Design review of a minibinder against YqeC

The target was the putative selenium-dependent hydroxylase accessory protein YqeC from Clostridia, possibly a single domain of it.

Target sequence: MKESGYFLDLLKLDIEKYPVIAVVGGGGKTSLIYRLNEELQVLGKKVIISTTTHMAFDPMLPRIGSDELDKLPKMLENHGFAAVADIEEASGKMCSIEAGKLQKLASLCDVMLIEADGAKHKPLKVPADWEPVIPEFADIVVSVIGLDCLGKPICETSHRAEYTSAFLKKNLDAPVTAEDIEKIATSVHGLYKNVDHKIYRVYLNKADVLSDPAPAEHIVEDLAKQGTVAAYGSLREAEKL

Starting binder sequence: MKRDYSREEIARFVRDLAAIFRYKKGTEAQEKRVAKFLEENGYDSSKLFRNRKEERTKLYLRYLAVAREAAIARARR

Here is the predicted structure of the unmutated complex.
Amino acid sequence: MKESGYFLDLLKLDIEKYPVIAVVGGGGKTSLIYRLNEELQVLGKKVIISTTTHMAFDPMLPRIGSDELDKLPKMLENHGFAAVADIEEASGKMCSIEAGKLQKLASLCDVMLIEADGAKHKPLKVPADWEPVIPEFADIVVSVIGLDCLGKPICETSHRAEYTSAFLKKNLDAPVTAEDIEKIATSVHGLYKNVDHKIYRVYLNKADVLSDPAPAEHIVEDLAKQGTVAAYGSLREAEKL
Amino acid sequence: MKRDYSREEIARFVRDLAAIFRYKKGTEAQEKRVAKFLEENGYDSSKLFRNRKEERTKLYLRYLAVAREAAIARARR
Repeated sequence: MKESGYFLDLLKLDIEKYPVIAVVGGGGKTSLIYRLNEELQVLGKKVIISTTTHMAFDPMLPRIGSDELDKLPKMLENHGFAAVADIEEASGKMCSIEAGKLQKLASLCDVMLIEADGAKHKPLKVPADWEPVIPEFADIVVSVIGLDCLGKPICETSHRAEYTSAFLKKNLDAPVTAEDIEKIATSVHGLYKNVDHKIYRVYLNKADVLSDPAPAEHIVEDLAKQGTVAAYGSLREAEKL
Repeated sequence: MKRDYSREEIARFVRDLAAIFRYKKGTEAQEKRVAKFLEENGYDSSKLFRNRKEERTKLYLRYLAVAREAAIARARR
């Protein structure tokens, strides 16, 4: 079990007790969702993948829309997983279905994985007023931060960089520091926004860009001192194993 | 299933499938392991890399279902 549930174990995700997982932040949310689904398939679990905002359409995912929900049990039986999302015509992206409908589907699967905000491929973000859109029925929130933001300007690394600049009280051209990541990860005005009473995890992705893991280890240790369960790794390097 | 597969063997197969089909970066070693797993279970492995995009998706989902069958069989023990 431990060897097949690597990221499930790394992030301490007790899917038997807490099956609804929302993923926020930047720097690899979709990749994390796909990796968790792979690990869950190794466990023989039925998984729904969805979004409350927008998520890139992947034709490798079996998908149904809100007008086809009666087909879901058979799709889960046949494939072990399905994306439940509508397609936004203008963008071609997957978009949310009605939240009440999504909540009812939780009884049909073993695990639900939900991408709950967008980051336009940026490693870092501070949420806008309307973000994130975490379903109230979610059990766990995982915030993802790409470590490729370390030492680089806020303007190059943050989605909605002006919000990050204002939150940190730093110029757009100022470099992102480890302390900045810790502040963003733990603040109710940062990535902890709307987590409320849910289980919270921080994943620092893209550790492969660091020549030395010490900065990532330090962030994880500092977060642990604050009572925040965190880990670092590389979804890209994990794909090679 | 032709035999009982360990959790490690099933996980390796799922990872190798993703590398080959989803990320299009499968190594020769990964390809050989996938082919062996498929052939041990009576599936034709000759089409692994020469299929059109639509066929590639269908093959991925079909081969992933093989992994799920092995996972379910293991869980029932």

All structures here were modelled, so every effect on binding is a prediction rather than a measurement.

The first mutant carried R15F, in the binder's first helix, where the arginine lay near the like-charged target R35. Predicted binding was about preserved. F15 packed against target Y6, R35 and E39, but neither this nor the removal of a possible repulsion brought a clear gain. R15 was retained.

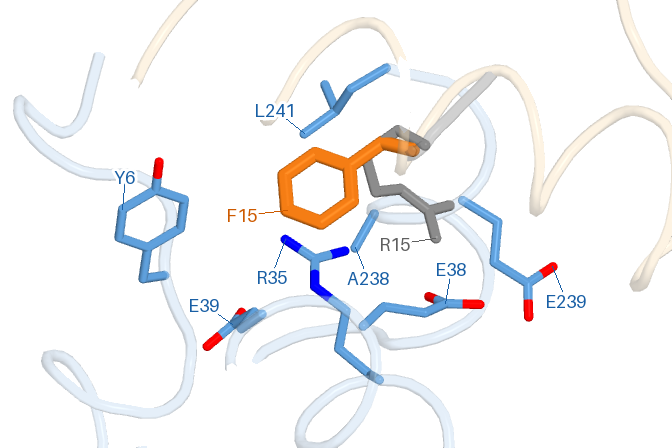
R15F near target Y6, R35 and E39, with the old side chain gray, the new one orange and target residues blue. Only one of the repeated predictions is pictured each time, with dashes for its possible hydrogen bonds; the description keeps to bonds found in a majority of the models.

A18S and K25R were made together. A18, in the first helix, only grazed target E38, while K25, in the following loop, sat near target R236. The mutant's modelled grip was tighter than the parent's. S18 hydrogen-bonded to E38, and R25 formed a salt bridge with target E239 and lay against R236 despite their shared charge. Elsewhere, binder R7 met target E3, and binder R15 packed on target L241 and hydrogen-bonded to its backbone. The new polar pairings probably helped, though the two mutations could not be credited separately. This mutant became the parent.

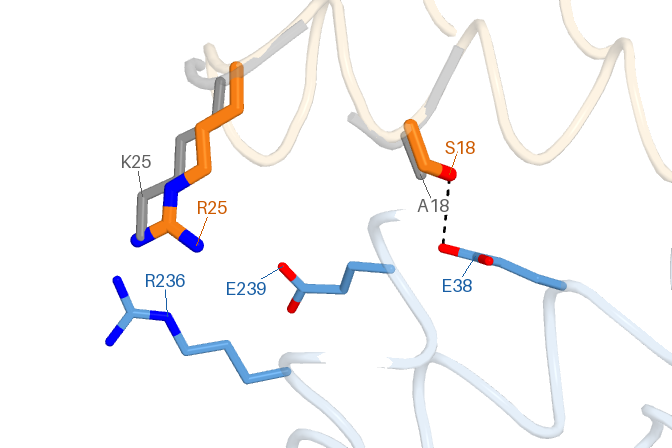
A18S and K25R with target E38, R236 and E239.

R12F replaced a first-helix arginine that had no steady contact with the target. The predicted call was worse. F12 merely brushed target L241, and binder R7 lost target E3. A largely exposed ring may have been a poor exchange for a soluble side chain, and it was not kept.

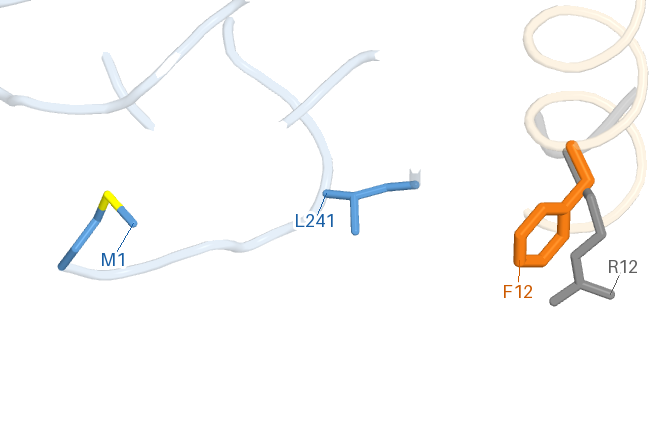
R12F with target M1 and L241.

R15H changed the arginine that, in this parent, held target L241 while remaining near R35. With histidine there, the complex was predicted to be much less stable. H15 hydrogen-bonded to target R35 and touched E239, but no longer held L241. Binder R7 and Y23 also lost their packing on target E3 and E239, respectively. Histidine was probably too short to stand in for arginine, so the parent stayed.

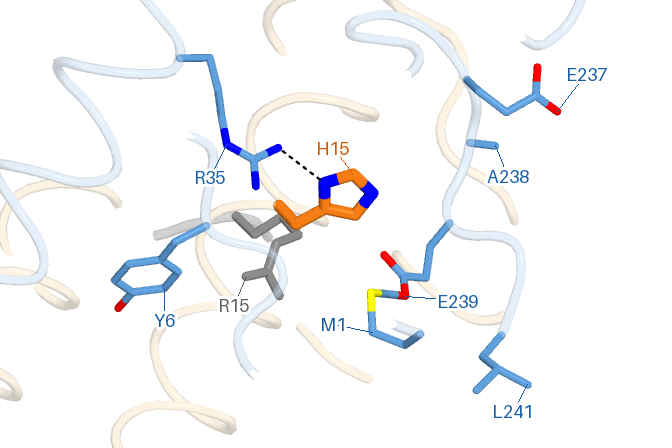
R15H with target R35, E239 and L241.

L61K altered a leucine in the binder's third helix that rested on target P62, H79 and F81. Predicted binding was greatly diminished. The mutant could not be placed on the target with confidence, so no new contacts could be read. A charge was likely costly to bury against this mostly nonpolar patch, and the leucine was kept.

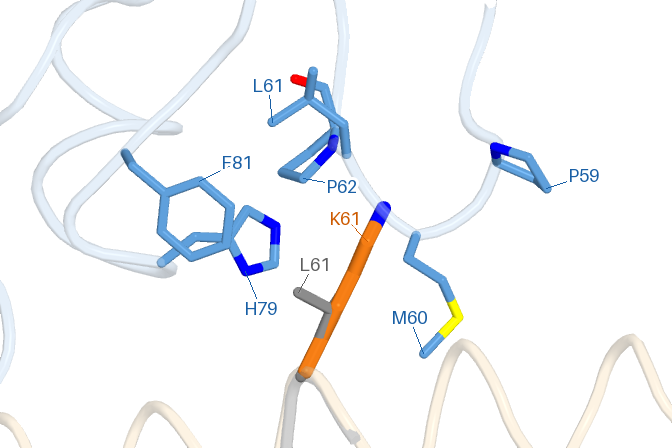
L61K laid onto the parent's pose, near target P62, H79 and F81.

The next mutant combined I10V, in the first helix, with T57F, in the third. I10 had packed against target V42, and T57 against target M60. The computed grip was far looser than before. V10 still reached V42, and F57 spread over target D58, M60 and L61. Binder Y60 gained a hydrogen bond to target E38, but binder R22 lost both its salt bridge to D58 and its contact with M60. The ring may have crowded R22 out, although the smaller valine could have contributed. Neither mutation was kept.

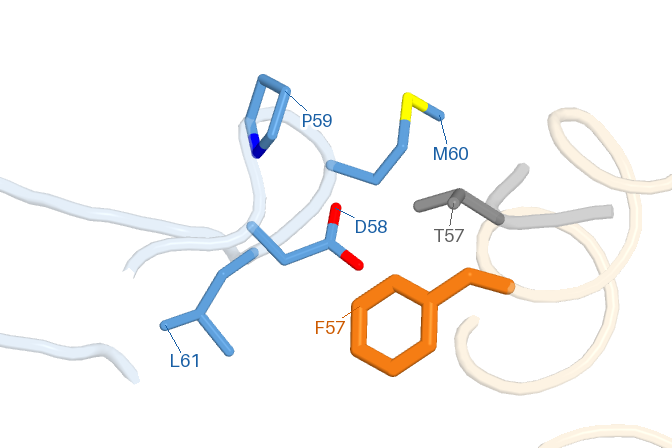
T57F with target D58, P59, M60 and L61.

L64I reshaped a third-helix leucine that lay against target F81. The predicted call was no real difference. I64 made only light contact with target Q41, H79 and F81, while binder R7 and R22 slipped off target E3 and M60. Close packing on F81 seemed dispensable at this position, and the parent was unchanged.

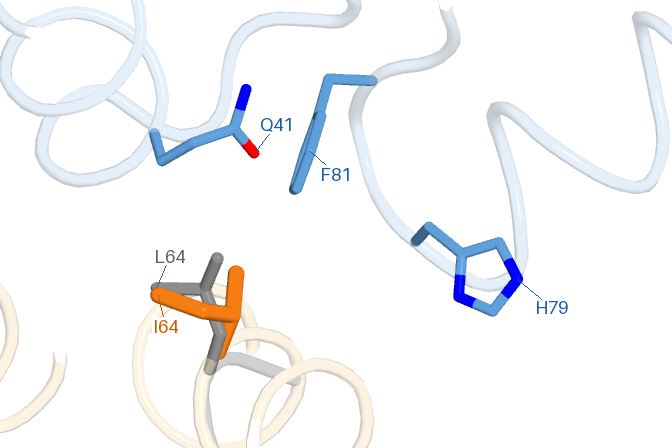
L64I with target Q41, H79 and F81.

V14Q and R56F came as a pair. V14, in the first helix, packed against target E38 and V42, whereas R56, in the third, hardly reached target M60. With both mutations, the complex was expected to be far less stable. No reliable binding position emerged. Putting a longer, polar side chain in the snug valine site was a plausible cause, but R56F could not be cleared, and both were dropped.

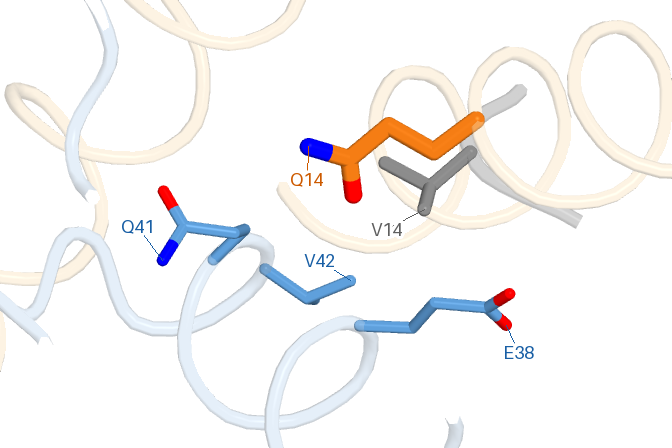
V14Q laid onto the parent's pose, near target E38, Q41 and V42.

L61I returned to the binder leucine seated on target P62, H79 and F81. Modelled binding was diminished. The isoleucine touched the target's L61, P62 and H79 but missed F81, and binder R15 let go of target L241. Together with the lysine result, this suggested that the site needed leucine's shape as well as its nonpolar character. The leucine stayed.

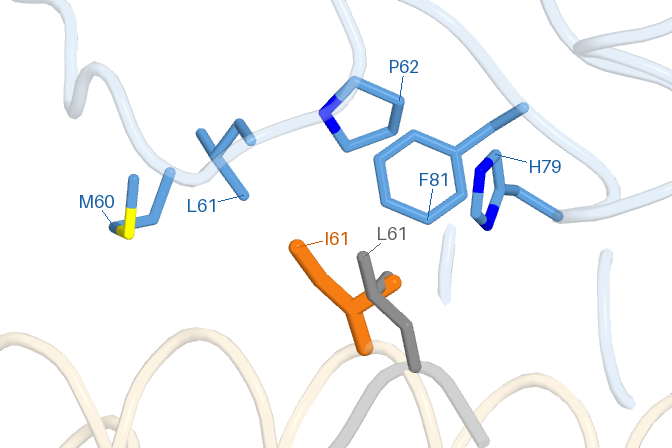
L61I with target L61, P62, H79 and F81.

R15L and R25E replaced the binder arginines that held target L241 and E239, respectively, and lay near target R35 and R236. The predicted grip was much looser than the parent's. The binder shifted, leaving L15 against R35 and E25 scarcely touching R236, while binder R22 exchanged its salt bridge to target D58 for one to E38. Removing two apparent repulsions had probably cost more useful attractions, though the share of each mutation was unknown. Both arginines were retained.

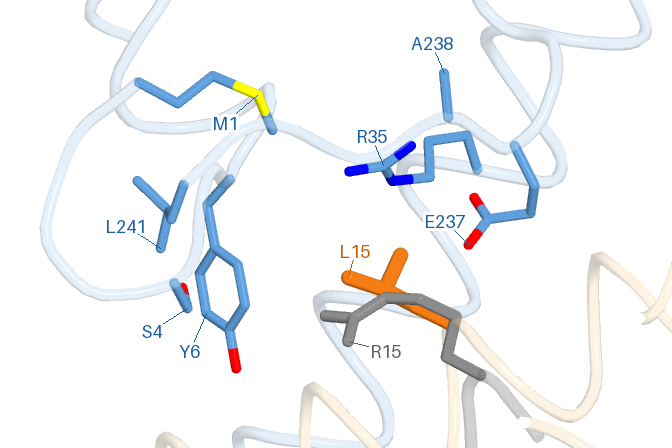
R15L with target Y6, R35 and L241.

Y23R and R56E were tried together. Y23, in the first helix, hydrogen-bonded to target E38 and packed against E239, while R56 had only its glancing contact with target M60. The predicted call was far worse. The model gave no trustworthy arrangement of the complex. Arginine might have been expected to suit two glutamates, but the tyrosine ring may have supplied a fit that charge could not replace. R56 had also changed in the V14Q mutant, so its own role remained open. The pair was discarded.

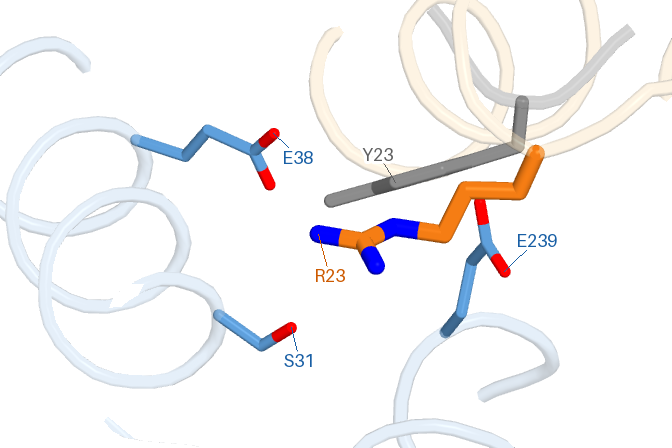
Y23R with target S31, E38 and E239.

R15Y put a tyrosine in place of the binder arginine bonded to the backbone of target L241. On acquiring it, the complex was computed to be much less stable. Y15 lay on target Y6, R35 and E39, as F15 had, and did not hold L241. The phenylalanine, however, had been compared with a design whose R15 lacked the L241 bond. Arginine therefore appeared to matter once that bond had formed, although tyrosine's hydroxyl might also have contributed to the difference. The parent stayed.

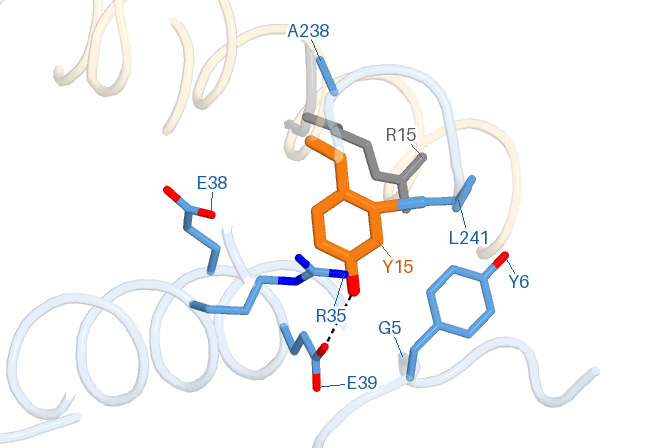
R15Y with target Y6, R35, E39 and L241.

T57P changed the third-helix threonine that rested on target M60. Predicted binding was enhanced. P57 kept M60 and added target P59. Its compact ring probably suited this nonpolar loop surface without the crowding suspected for phenylalanine, and may also have stiffened the local backbone. This mutant became the parent.

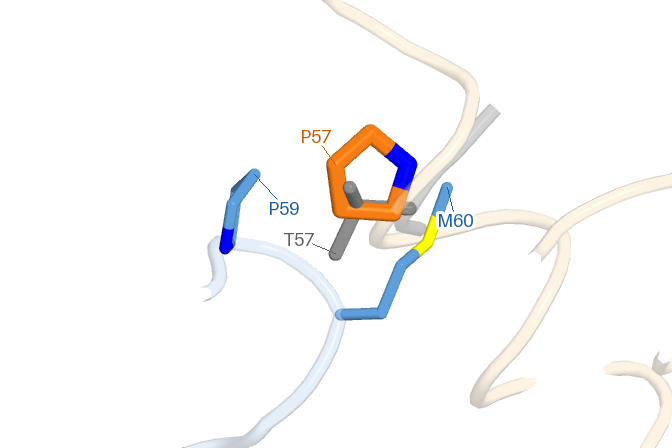
T57P with target P59 and M60.

Q30D and L64M were then added together. Q30, in the binder's second helix, skimmed target E239 and K240, and L64 packed on target F81. The modelled grip was tighter than before. D30 had no steady target contact, M64 packed against target Q41, and binder R68 gained a hydrogen bond to the backbone of target E77. Flexible methionine may have let the third helix settle better, but an indirect effect of D30 was also possible. Both were carried forward into the new parent.

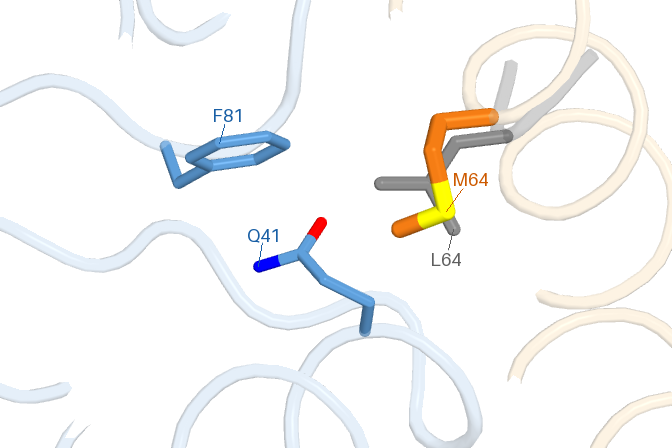
L64M with target Q41 and F81.

R22G removed a first-helix side chain that packed against target Y34 and formed a salt bridge with D58. The predicted call was far worse. G22 made no steady contact, binder Y23 lost its hydrogen bond to target E38, and binder R25 moved away from R236. Glycine probably both removed an anchor and loosened the end of the helix, so R22 was kept.

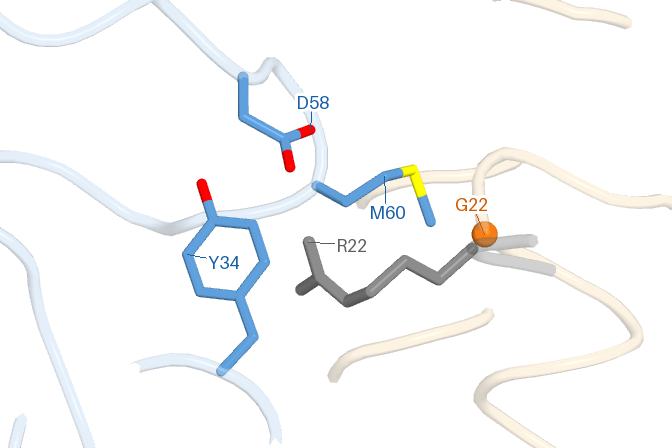
R22G with target Y34, D58 and M60.

The best design overall carried A18S, K25R, Q30D, T57P and L64M. It was predicted to bind far better than the starting binder, with a confidently modelled interface.

Final binder sequence: MKRDYSREEIARFVRDLSAIFRYKRGTEADEKRVAKFLEENGYDSSKLFRNRKEERPKLYLRYMAVAREAAIARARR

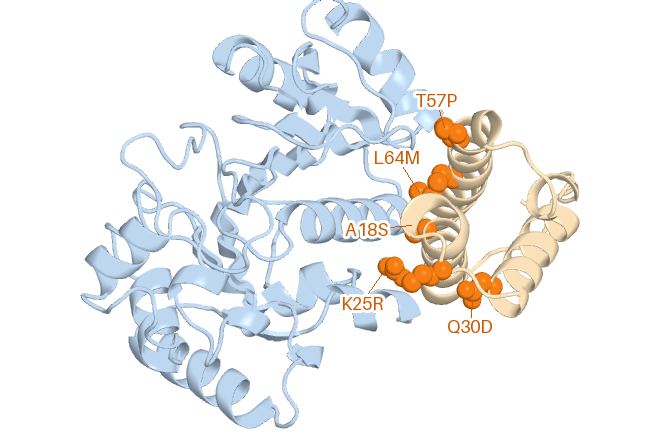
The final complex, with the target pale blue, the binder pale orange and side chains that differ from the start as orange spheres.

Taken together, the predictions favored a polar network along the binder's first helix and the following loop. It comprised R15 on the backbone of target L241, S18 and Y23 donating hydrogen bonds to E38, R22 on Y34 and D58, and R25 paired with E239. Of these, R15 and R22 had the support of single mutations. Binder I10, A11, V14 and A71 provided nonpolar cover for target V42, with R7 reaching target E3, although none was tested alone.

In the third helix, the predictions favored a compact proline at 57 against target P59 and M60, and leucine at 61 against target P62, H79 and F81. Position 64 accepted several nonpolar side chains, with methionine preferred in the company of D30. They argued against charge or early branching at 61, glycine at 22, an aromatic ring at 12, and replacing R15 once it held L241. Bulk at 57, glutamine at 14, arginine at 23 and glutamate at 25 were suspect, but only from paired mutations. Nearness to a like charge was not, by itself, a good reason to remove an arginine.